Substitutions in a minibinder against phthalate 4,5-dioxygenase

The target was phthalate 4,5-dioxygenase from Actinomycetes, possibly a single domain of it.

Target sequence: MTLTQRIVLEHLDRVAEDVLSLTLRGARGPLARWEPGAHIDLSLPNWLTRQYSLCGDPADREHYRIAVRHERLSRGGSDYIHRYLKAGRELDISLPRNNFPLVPAREYLFLAGGIGITAVVPMLRAAHERGTPARLVYVGRSTATMPFVEQLRSSYGDSVTIVDTEREQRPDLGLLSAGLGPSAVVYCCGPASMIAAAESVFDPGQLHTERFRPARRTFAPNTAFTAVCARSGREVQVPVDESLLDALNHAGLPVPSGCREGVCGSCVLTVLEGEPEHRDEIGADRSQVAACVSRSRSPRLVLDL

Starting minibinder sequence: VSEERLERLELIIRMIILFFDFTRNFREAMLEPGEDEWDDERTEESREEREREFREDFRERSARIRRKAREYYEDA

Backbone model:
């Protein structure tokens, strides 16, 4: 079971070319506490859910802040936000989930690429407030497309290095690694190629990484199948254009949901017979299916439902 | 037509508009060389992988639009 929070979209502010900062105010009192590295799921009116790192001040119990790049190949989430989402709109968000926590360290190196800066902003703030030495190397195409550059320079001075790849070469991570103390901790958030470069250079015991997109997987085209619900005695048709989760709920067999992107586990059902086609990121085995994203290789999938 | 029903129609129209923009933007992106810059959200995925993902997303989005449109008419 996944709990949600109701928010009012208080402000949308352009913070860089093609980037909006959204200020989310708790509609029913204070928002859940969070720590640097947390993200939320934002439920959009167009029936999509998208994950965004919290990039505001964790001490602010009344607001969350996220930043949304208008992706060139948007699957409808960032497009909707940039075109249609307006201040005053009420939306549901998840509770914060933190898969990228800031661990204690004697010194930090933060590497941010593009919108990956959103995960790093609260980390750098926390390091600064604790008096922990920290550096940020923030790489982007140009300063026009890089949110928060002036804020970061103003707040942290020489601790922040801005790399504008239109004008400069990418930073030499080998040189950064060579200058790093053995007790330092490195955080890298950005595109897959930047993460791969960091992994080739830094010691795995020092390096923490997160993509601002999940890893892509190739799936077979959807096929229709029958969900056989053994306990209820129901058979539910799951067409190619509908998830197992939605088909079951529409048939009056309620299944809990959360992220609907195969990461939270709220929609996991027990499989008694058949061959599930796993599309989740949870690690579901043959006896499980994540109803929100996974389907069936067999024409029939027998569920303990 | 109720305000709730009008809002639903408006959302469907917005989905269609975004769907057409997605297909146009994909075509334009495939005409330009891929960029493997750290500041770019695109990955080092092959052109073939990107085309496969596009076809899957196209199928899913078009199916969703048709379903929501059907539900809209059936609620009338």
């Amino acid at each position: 079971m996944t709990l949600t929070q109701r928010i009012v979209l208080e402000h949308l502010d352009r913070v860089a070319e093609d980037v909006l900062s959204l200020t989310l105010r708790g509609a029913r009192g204070p928002l859940a506490r969070w720590e640097p590295g947390a993200h939320i799921d934002l439920s959009l009116p167009n029936w999509l859910t998208r994950q965004y790192s919290l990039c505001g001040d964790p001490a602010d119990r009344e607001h969350y802040r996220i930043a949304v790049r208008h992706e060139r190949l948007s699957r409808g989430g960032s497009d909707y936000i940039h075109r249609y989402l307006k201040a005053g709109r009420e939306l549901d968000i998840s509770l914060p989930r933190n898969n990228f926590p800031l661990v204690p360290a004697r010194e930090y190196l933060f590497l941010a690429g593009g919108i990956g800066i959103t995960a790093v902003v609260p980390m750098l703030r926390a390091a600064h407030e604790r008096g922990t030495p920290a550096r940020l190397v923030y790489v982007g195409r140009s300063t026009a497309t890089m949110p928060f550059v002036e804020q970061l320079r103003s707040s942290y001075g020489d601790s922040v290095t801005i790399v504008d790849t239109e004008r400069e070469q990418r930073p030499d991570l080998g040189l950064l690694s060579a200058g790093l103390g053995p007790s330092a901790v490195v955080y890298c958030c950005g595109p897959a190629s930047m993460i791969a470069a960091a992994e080739s250079v830094f010691d795995p015991g020092q390096l923490h990484t997160e993509r601002f997109r999940p890893a892509r997987r190739t799936f077979a085209p959807n096929t229709a199948f029958t969900a056989v619900c053994a306990r209820s005695g129901r058979e539910v048709q799951v067409p190619v254009d509908e998830s197992l989760l939605d088909a079951l709920n529409h048939a009056g067999l309620p299944v809990p949901s959360g992220c609907r992107e195969g990461v939270c586990g709220s929609c996991v059902l027990t499989v008694l017979e058949g061959e599930p086609e796993h599309r989740d990121e949870i690690g579901a085995d043959r006896s499980q299916v994540a109803a929100c994203v996974s389907r069936s290789r067999s024409p029939r999938l027998v569920l303990d439902l | 037509v109720s305000e709730e029903r009008l809002e639903r129609l408006e959302l469907i129209i917005r989905m269609i508009i975004l769907f057409f923009d997605f297909t146009r933007n994909f075509r334009e992106a495939m005409l330009e060389p891929g960029e493997d810059e750290w500041d770019d959200e695109r990955t080092e995925e092959s052109r073939e992988e990107r085309e496969r993902e596009f076809r899957e997303d196209f199928r899913e989005r078009s199916a969703r639009i048709r379903r929501k449109a059907r539900e809209y008419y059936e609620d009338a």

Every structure and binding outcome described here was computed, not measured.

Step 1. The binder substitutions p.Asp36Arg, in the loop, and p.Arg61His, in helix 2, left predicted affinity about the same. Neither the starting design nor this variant could be placed reliably on the target, so there were no contacts to compare. The starting design remained the baseline.

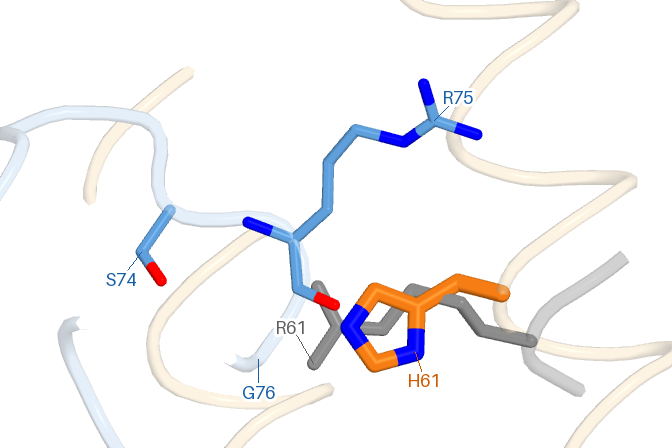
The substitution p.Arg61His near target Ser74, Arg75 and Gly76, with the old side chain gray, the new one orange and target residues blue. Only one of the repeated predictions is pictured each time, with dashes for its possible hydrogen bonds; some don't hold up in repeat predictions, and the text doesn't count them.

Step 2. In helix 1, p.Leu11Met was predicted to impair binding. Methionine is a longer, more flexible hydrophobic residue than leucine, but without a dependable model of either complex, the decline went unexplained.

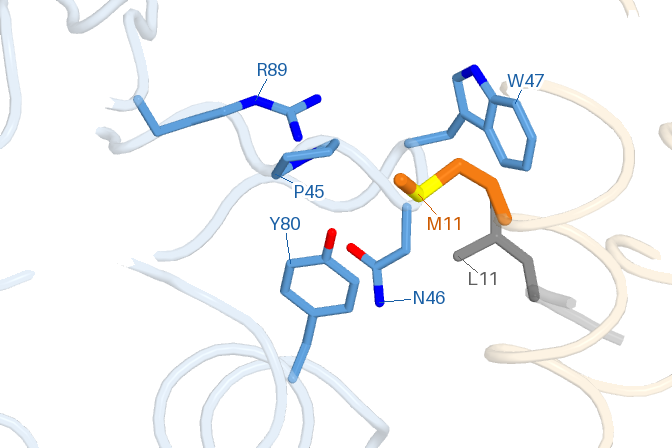
The substitution p.Leu11Met with target Pro45, Trp47 and Tyr80.

Step 3. The loop substitution p.Glu37Asp made no appreciable difference to predicted binding. It shortened the side chain while keeping its negative charge. The binder's placement stayed uncertain, and the baseline was unchanged.

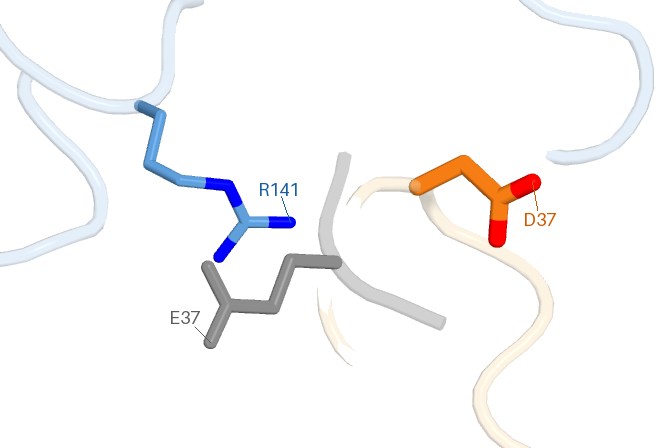
The substitution p.Glu37Asp with target Arg141.

Step 4. Together, p.Glu28Gln and p.Ala29Tyr in helix 1 were expected to reduce affinity. One removed a charge and the other added an aromatic ring. No reliable binding mode emerged to show which mattered, and both were dropped.

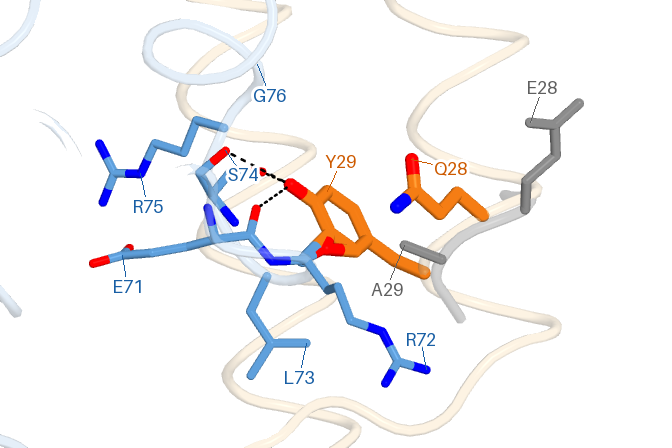
The substitutions p.Glu28Gln and p.Ala29Tyr with target Glu71 through Gly76.

Step 5. A variant carrying p.Arg14Phe in helix 1 and p.Glu32Ser in the loop was inferior by the score. Each substitution removed a charged side chain, but the complex was still too uncertain to trace the result to any contact.

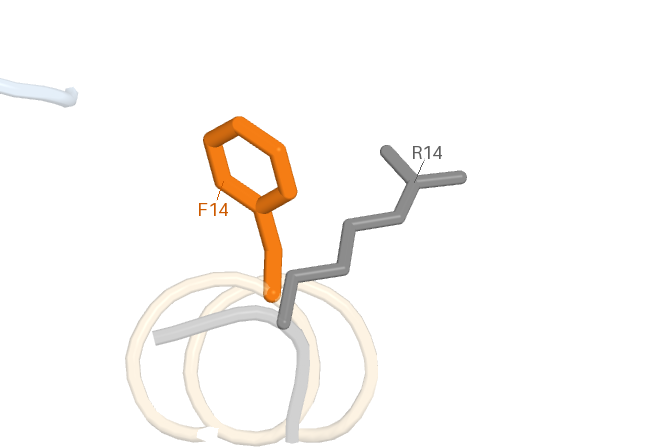
Close-up of p.Arg14Phe, with no target residue near enough to be drawn.

Step 6. With p.Leu11Asn in helix 1, the design was predicted to bind far better and became the baseline. The binder now had a well-defined position, in which Asn11 lay against target Pro45, Trp47 and Tyr80 and hydrogen-bonded to that tyrosine. A compact amide can plausibly fit among these rings, although the contacts alone did not establish that the hydrogen bond caused the gain.

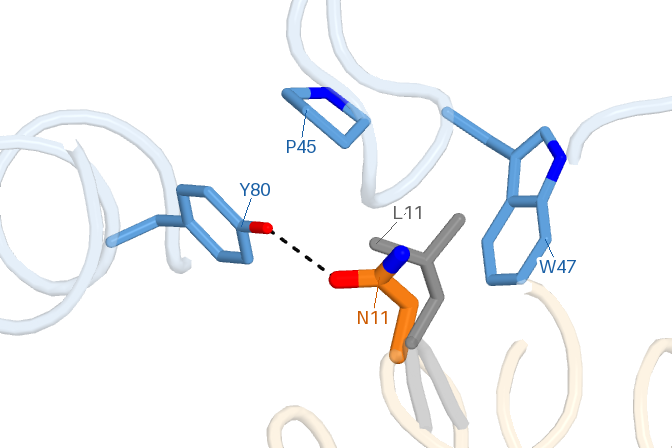
The substitution p.Leu11Asn with target Pro45, Trp47 and Tyr80.

Step 7. The helix 1 pair p.Leu18Ala and p.Phe22Ala was predicted to impair binding severely. In the baseline, binder Leu18 nestled among target Asp79, Tyr80, Arg83 and Tyr84, while binder Phe22 rested on target Leu73. The variant had no reliable placement. Alanine's single methyl group probably left too little surface for this packing, though the two losses were not separated.

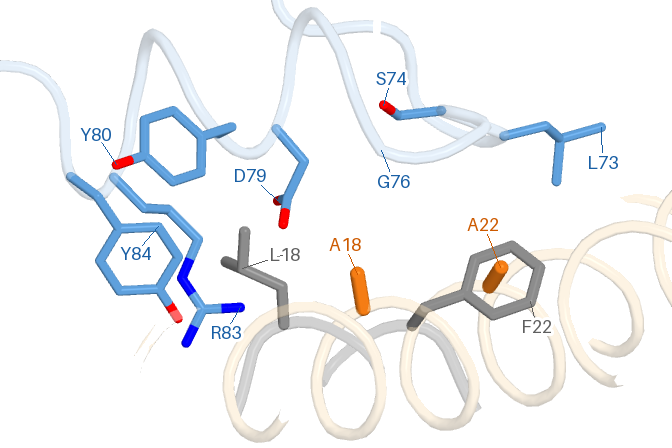
The substitutions p.Leu18Ala and p.Phe22Ala with target Leu73, Asp79, Tyr80, Arg83 and Tyr84.

Step 8. When p.Ala29Pro in helix 1 was combined with p.Asp57Glu in helix 2, predicted affinity decreased sharply. Binder Ala29 had touched target Leu73, and binder Asp57 had formed a salt bridge with target Arg75. Afterward the binding mode was uncertain. Proline lacks the backbone hydrogen-bond donor a helix relies on, and the longer glutamate might have misaligned the bridge, so either could have been responsible.

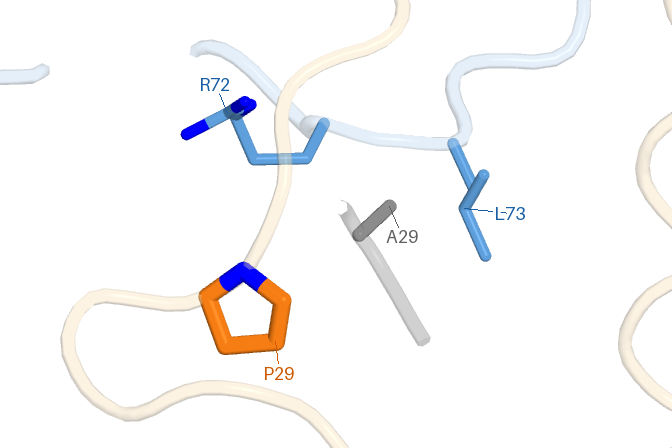
The substitution p.Ala29Pro with target Arg72 and Leu73.

Step 9. On its own, p.Phe22Met in helix 1 was expected to reduce affinity greatly. The phenylalanine had lain against target Leu73, whereas the methionine variant could not be positioned with confidence. Because methionine is also hydrophobic, the site seemed to need the bulk or flat, rigid shape of the ring, which also fitted the alanine result in step 7.

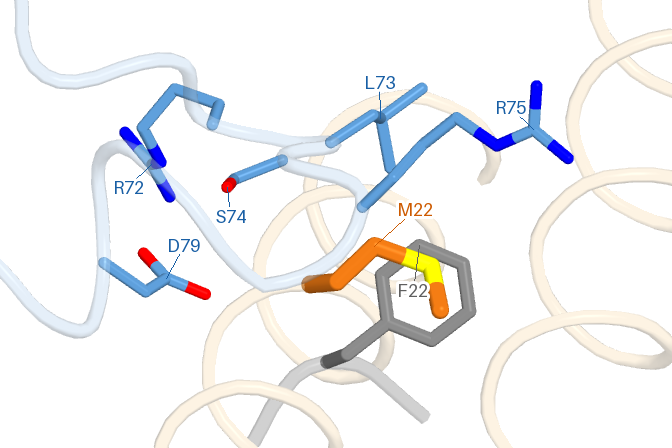
The substitution p.Phe22Met with target Arg72 through Arg75 and Asp79.

Step 10. The helix 1 variant p.Arg14His was predicted to bind worse. Arginine had hydrogen-bonded to target Tyr80 and lain along both Tyr80 and Tyr84, but histidine reached only Tyr84. Binder Asn11 also lost its packing and hydrogen bond with target Tyr80. The long arginine may therefore have helped seat this stretch of helix against the tyrosine pair.

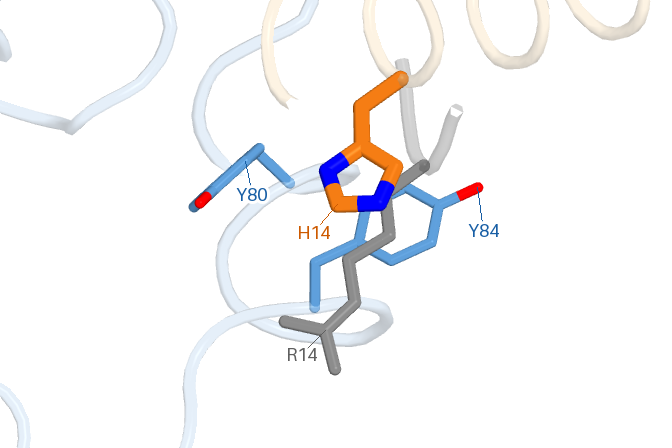
The substitution p.Arg14His with target Tyr80 and Tyr84.

Step 11. Combining p.Asn11Ile in helix 1 with p.Asp39Gln in the loop left predicted affinity essentially unchanged, and the baseline stood. Binder Ile11 kept the contacts with target Pro45 and Trp47 and added Asn46, but lost Tyr80. Binder Arg8 also parted from target Trp47. Like the aspartate before it, binder Gln39 only grazed target Arg170 and Ser193. The Asn11 hydrogen bond thus appeared dispensable, at least in this pairing. The contacts did not explain why isoleucine served where leucine and methionine had not.

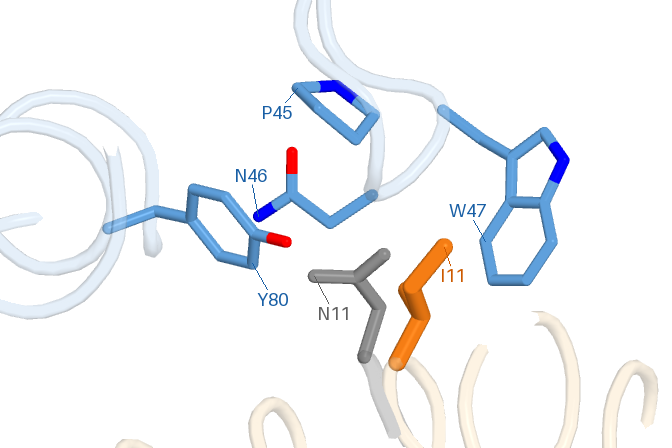
The substitution p.Asn11Ile with target Pro45, Asn46, Trp47 and Tyr80.

Step 12. A design with p.Glu32Pro in the loop and p.Arg59Glu in helix 2 was far inferior by the score. Binder Glu32 had made a salt bridge with target Arg72, while binder Arg59 had no consistent target partner. The variant lacked a dependable binding mode. Losing the bridge and constraining the loop was a plausible cause, but the charge reversal could also have disturbed the binder.

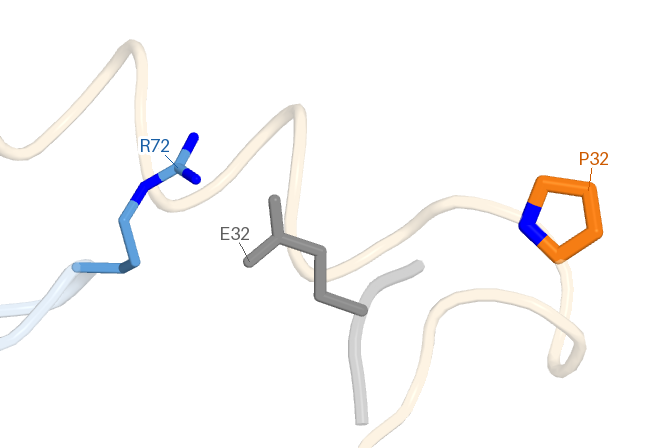
The substitution p.Glu32Pro with target Arg72.

Step 13. Paired with p.Arg61Gln in helix 2, the loop substitution p.Glu37Asp was predicted to improve binding, and both entered the baseline. Binder Glu37 had leaned on target Gly140 and Arg141, whereas Asp37 formed a salt bridge with that arginine. Binder Gln61 stayed against target Arg75 but lacked its predecessor's hydrogen bond to the target Ser74 backbone. The binder shifted: its Leu18 reached target Gly76, its Asp21 neared the like-charged target Asp79, and its Asp36 traded contact with target Pro191 for a backbone hydrogen bond to target Arg170. Binder Trp38 and Asp40 lost their bonds to that same arginine. Neither substitution could take sole credit, as the neutral test of p.Glu37Asp in step 3 had used a different baseline.

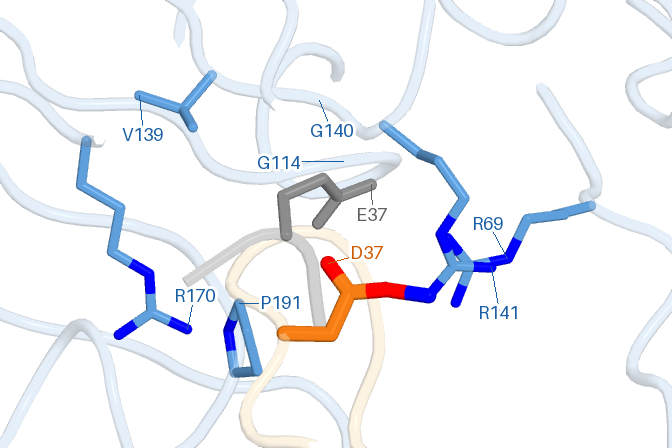
The substitution p.Glu37Asp with target residues including Arg69, Gly140, Arg141 and Arg170.

Step 14. With p.Asp39Gly in the loop and p.Glu53Ala in helix 2, predicted affinity increased, and the pair was carried forward. Binder Asp39 had contacted target Gly140 and Arg141, hydrogen-bonding to the latter's backbone, while Gly39 merely brushed target Thr165 and Arg170. Binder Ala53 settled against target Arg216, which the glutamate had scarcely reached. The binder moved again, and its Glu32 exchanged the salt bridge with target Arg72 for a backbone hydrogen bond. Binder Glu35 gained a backbone hydrogen bond to target Arg141, and binder Asp36 left target Arg170 for Pro191. Glycine may have freed the loop to rearrange and alanine may have allowed a closer approach, but neither was tested alone.

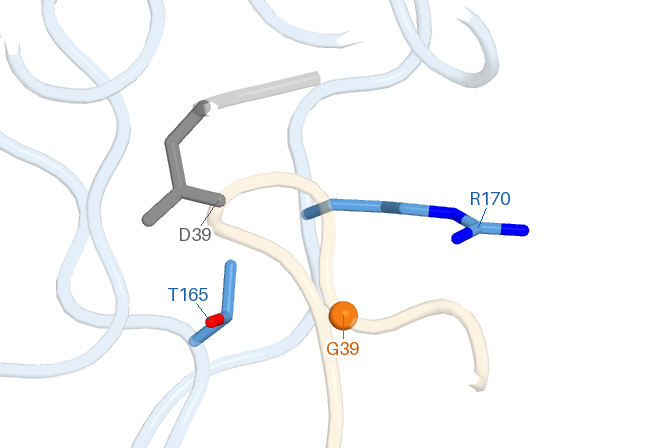
The substitution p.Asp39Gly with target Thr165 and Arg170.

Step 15. The loop variant p.Glu35Ile was predicted to bind about as well as the baseline and was not adopted. Isoleucine still lay against target Arg141, although the backbone hydrogen bond disappeared. Neither that bond nor a negative charge seemed essential here.

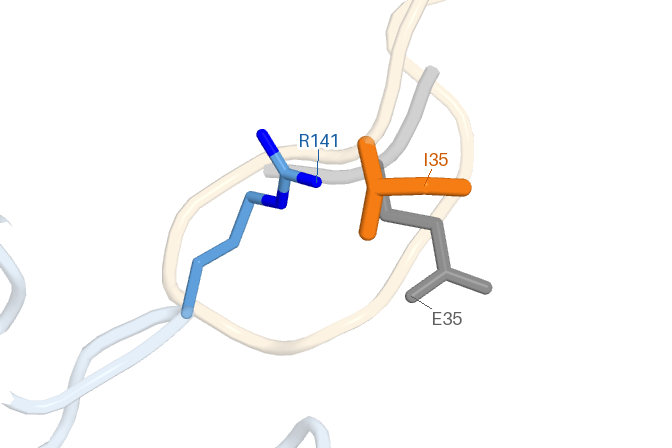
The substitution p.Glu35Ile with target Arg141.

The best design overall came from step 14 and was predicted to bind far better than the start. It carried p.Leu11Asn, p.Glu37Asp, p.Asp39Gly, p.Glu53Ala and p.Arg61Gln.

Final sequence: VSEERLERLENIIRMIILFFDFTRNFREAMLEPGEDDWGDERTEESREERERAFREDFREQSARIRRKAREYYEDA

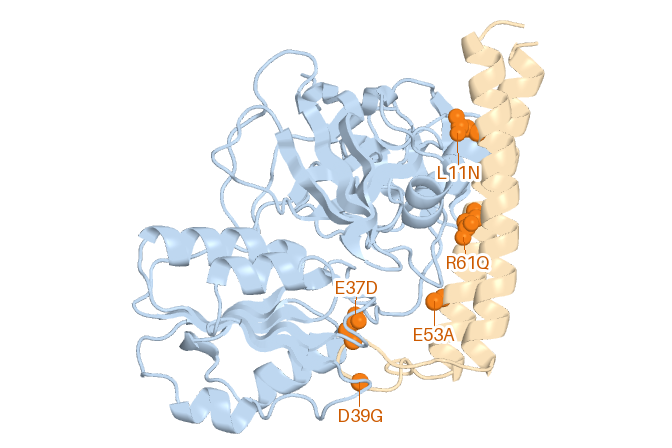
The whole final complex, with the target pale blue, the binder pale orange and side chains that differ from the start as orange spheres.

Against this target, the predictions favored a helix 1 fitted closely to target Trp47, Tyr80, Tyr84 and the loop around Leu73. On the binder, that meant asparagine or isoleucine at position 11, a long arginine at 14 and an aromatic phenylalanine at 22, which finally rested on target Arg75. Paired substitutions also suggested keeping leucine at 18 and alanine at 29.

Elsewhere, the favored model matched binder acids to target arginines: Glu7 to Arg89, Asp21 to Arg83, Asp37 to Arg69, Asp40 to Arg170, and Asp57 to Arg75 and Arg216. Binder Trp38, never varied, sat in a largely hydrophobic patch including target Val139, Pro171, Leu173 and Met194. Acids were not needed everywhere, since small residues at binder positions 39 and 53 were favored as a pair, as was Asp37 with Gln61.

The predictions argued against leucine or methionine at binder position 11, histidine at 14, and giving up the ring at 22. With less certainty, because each came with a second substitution, they also disfavored alanine at 18, proline at 29 or 32, and glutamate at 57 or 59.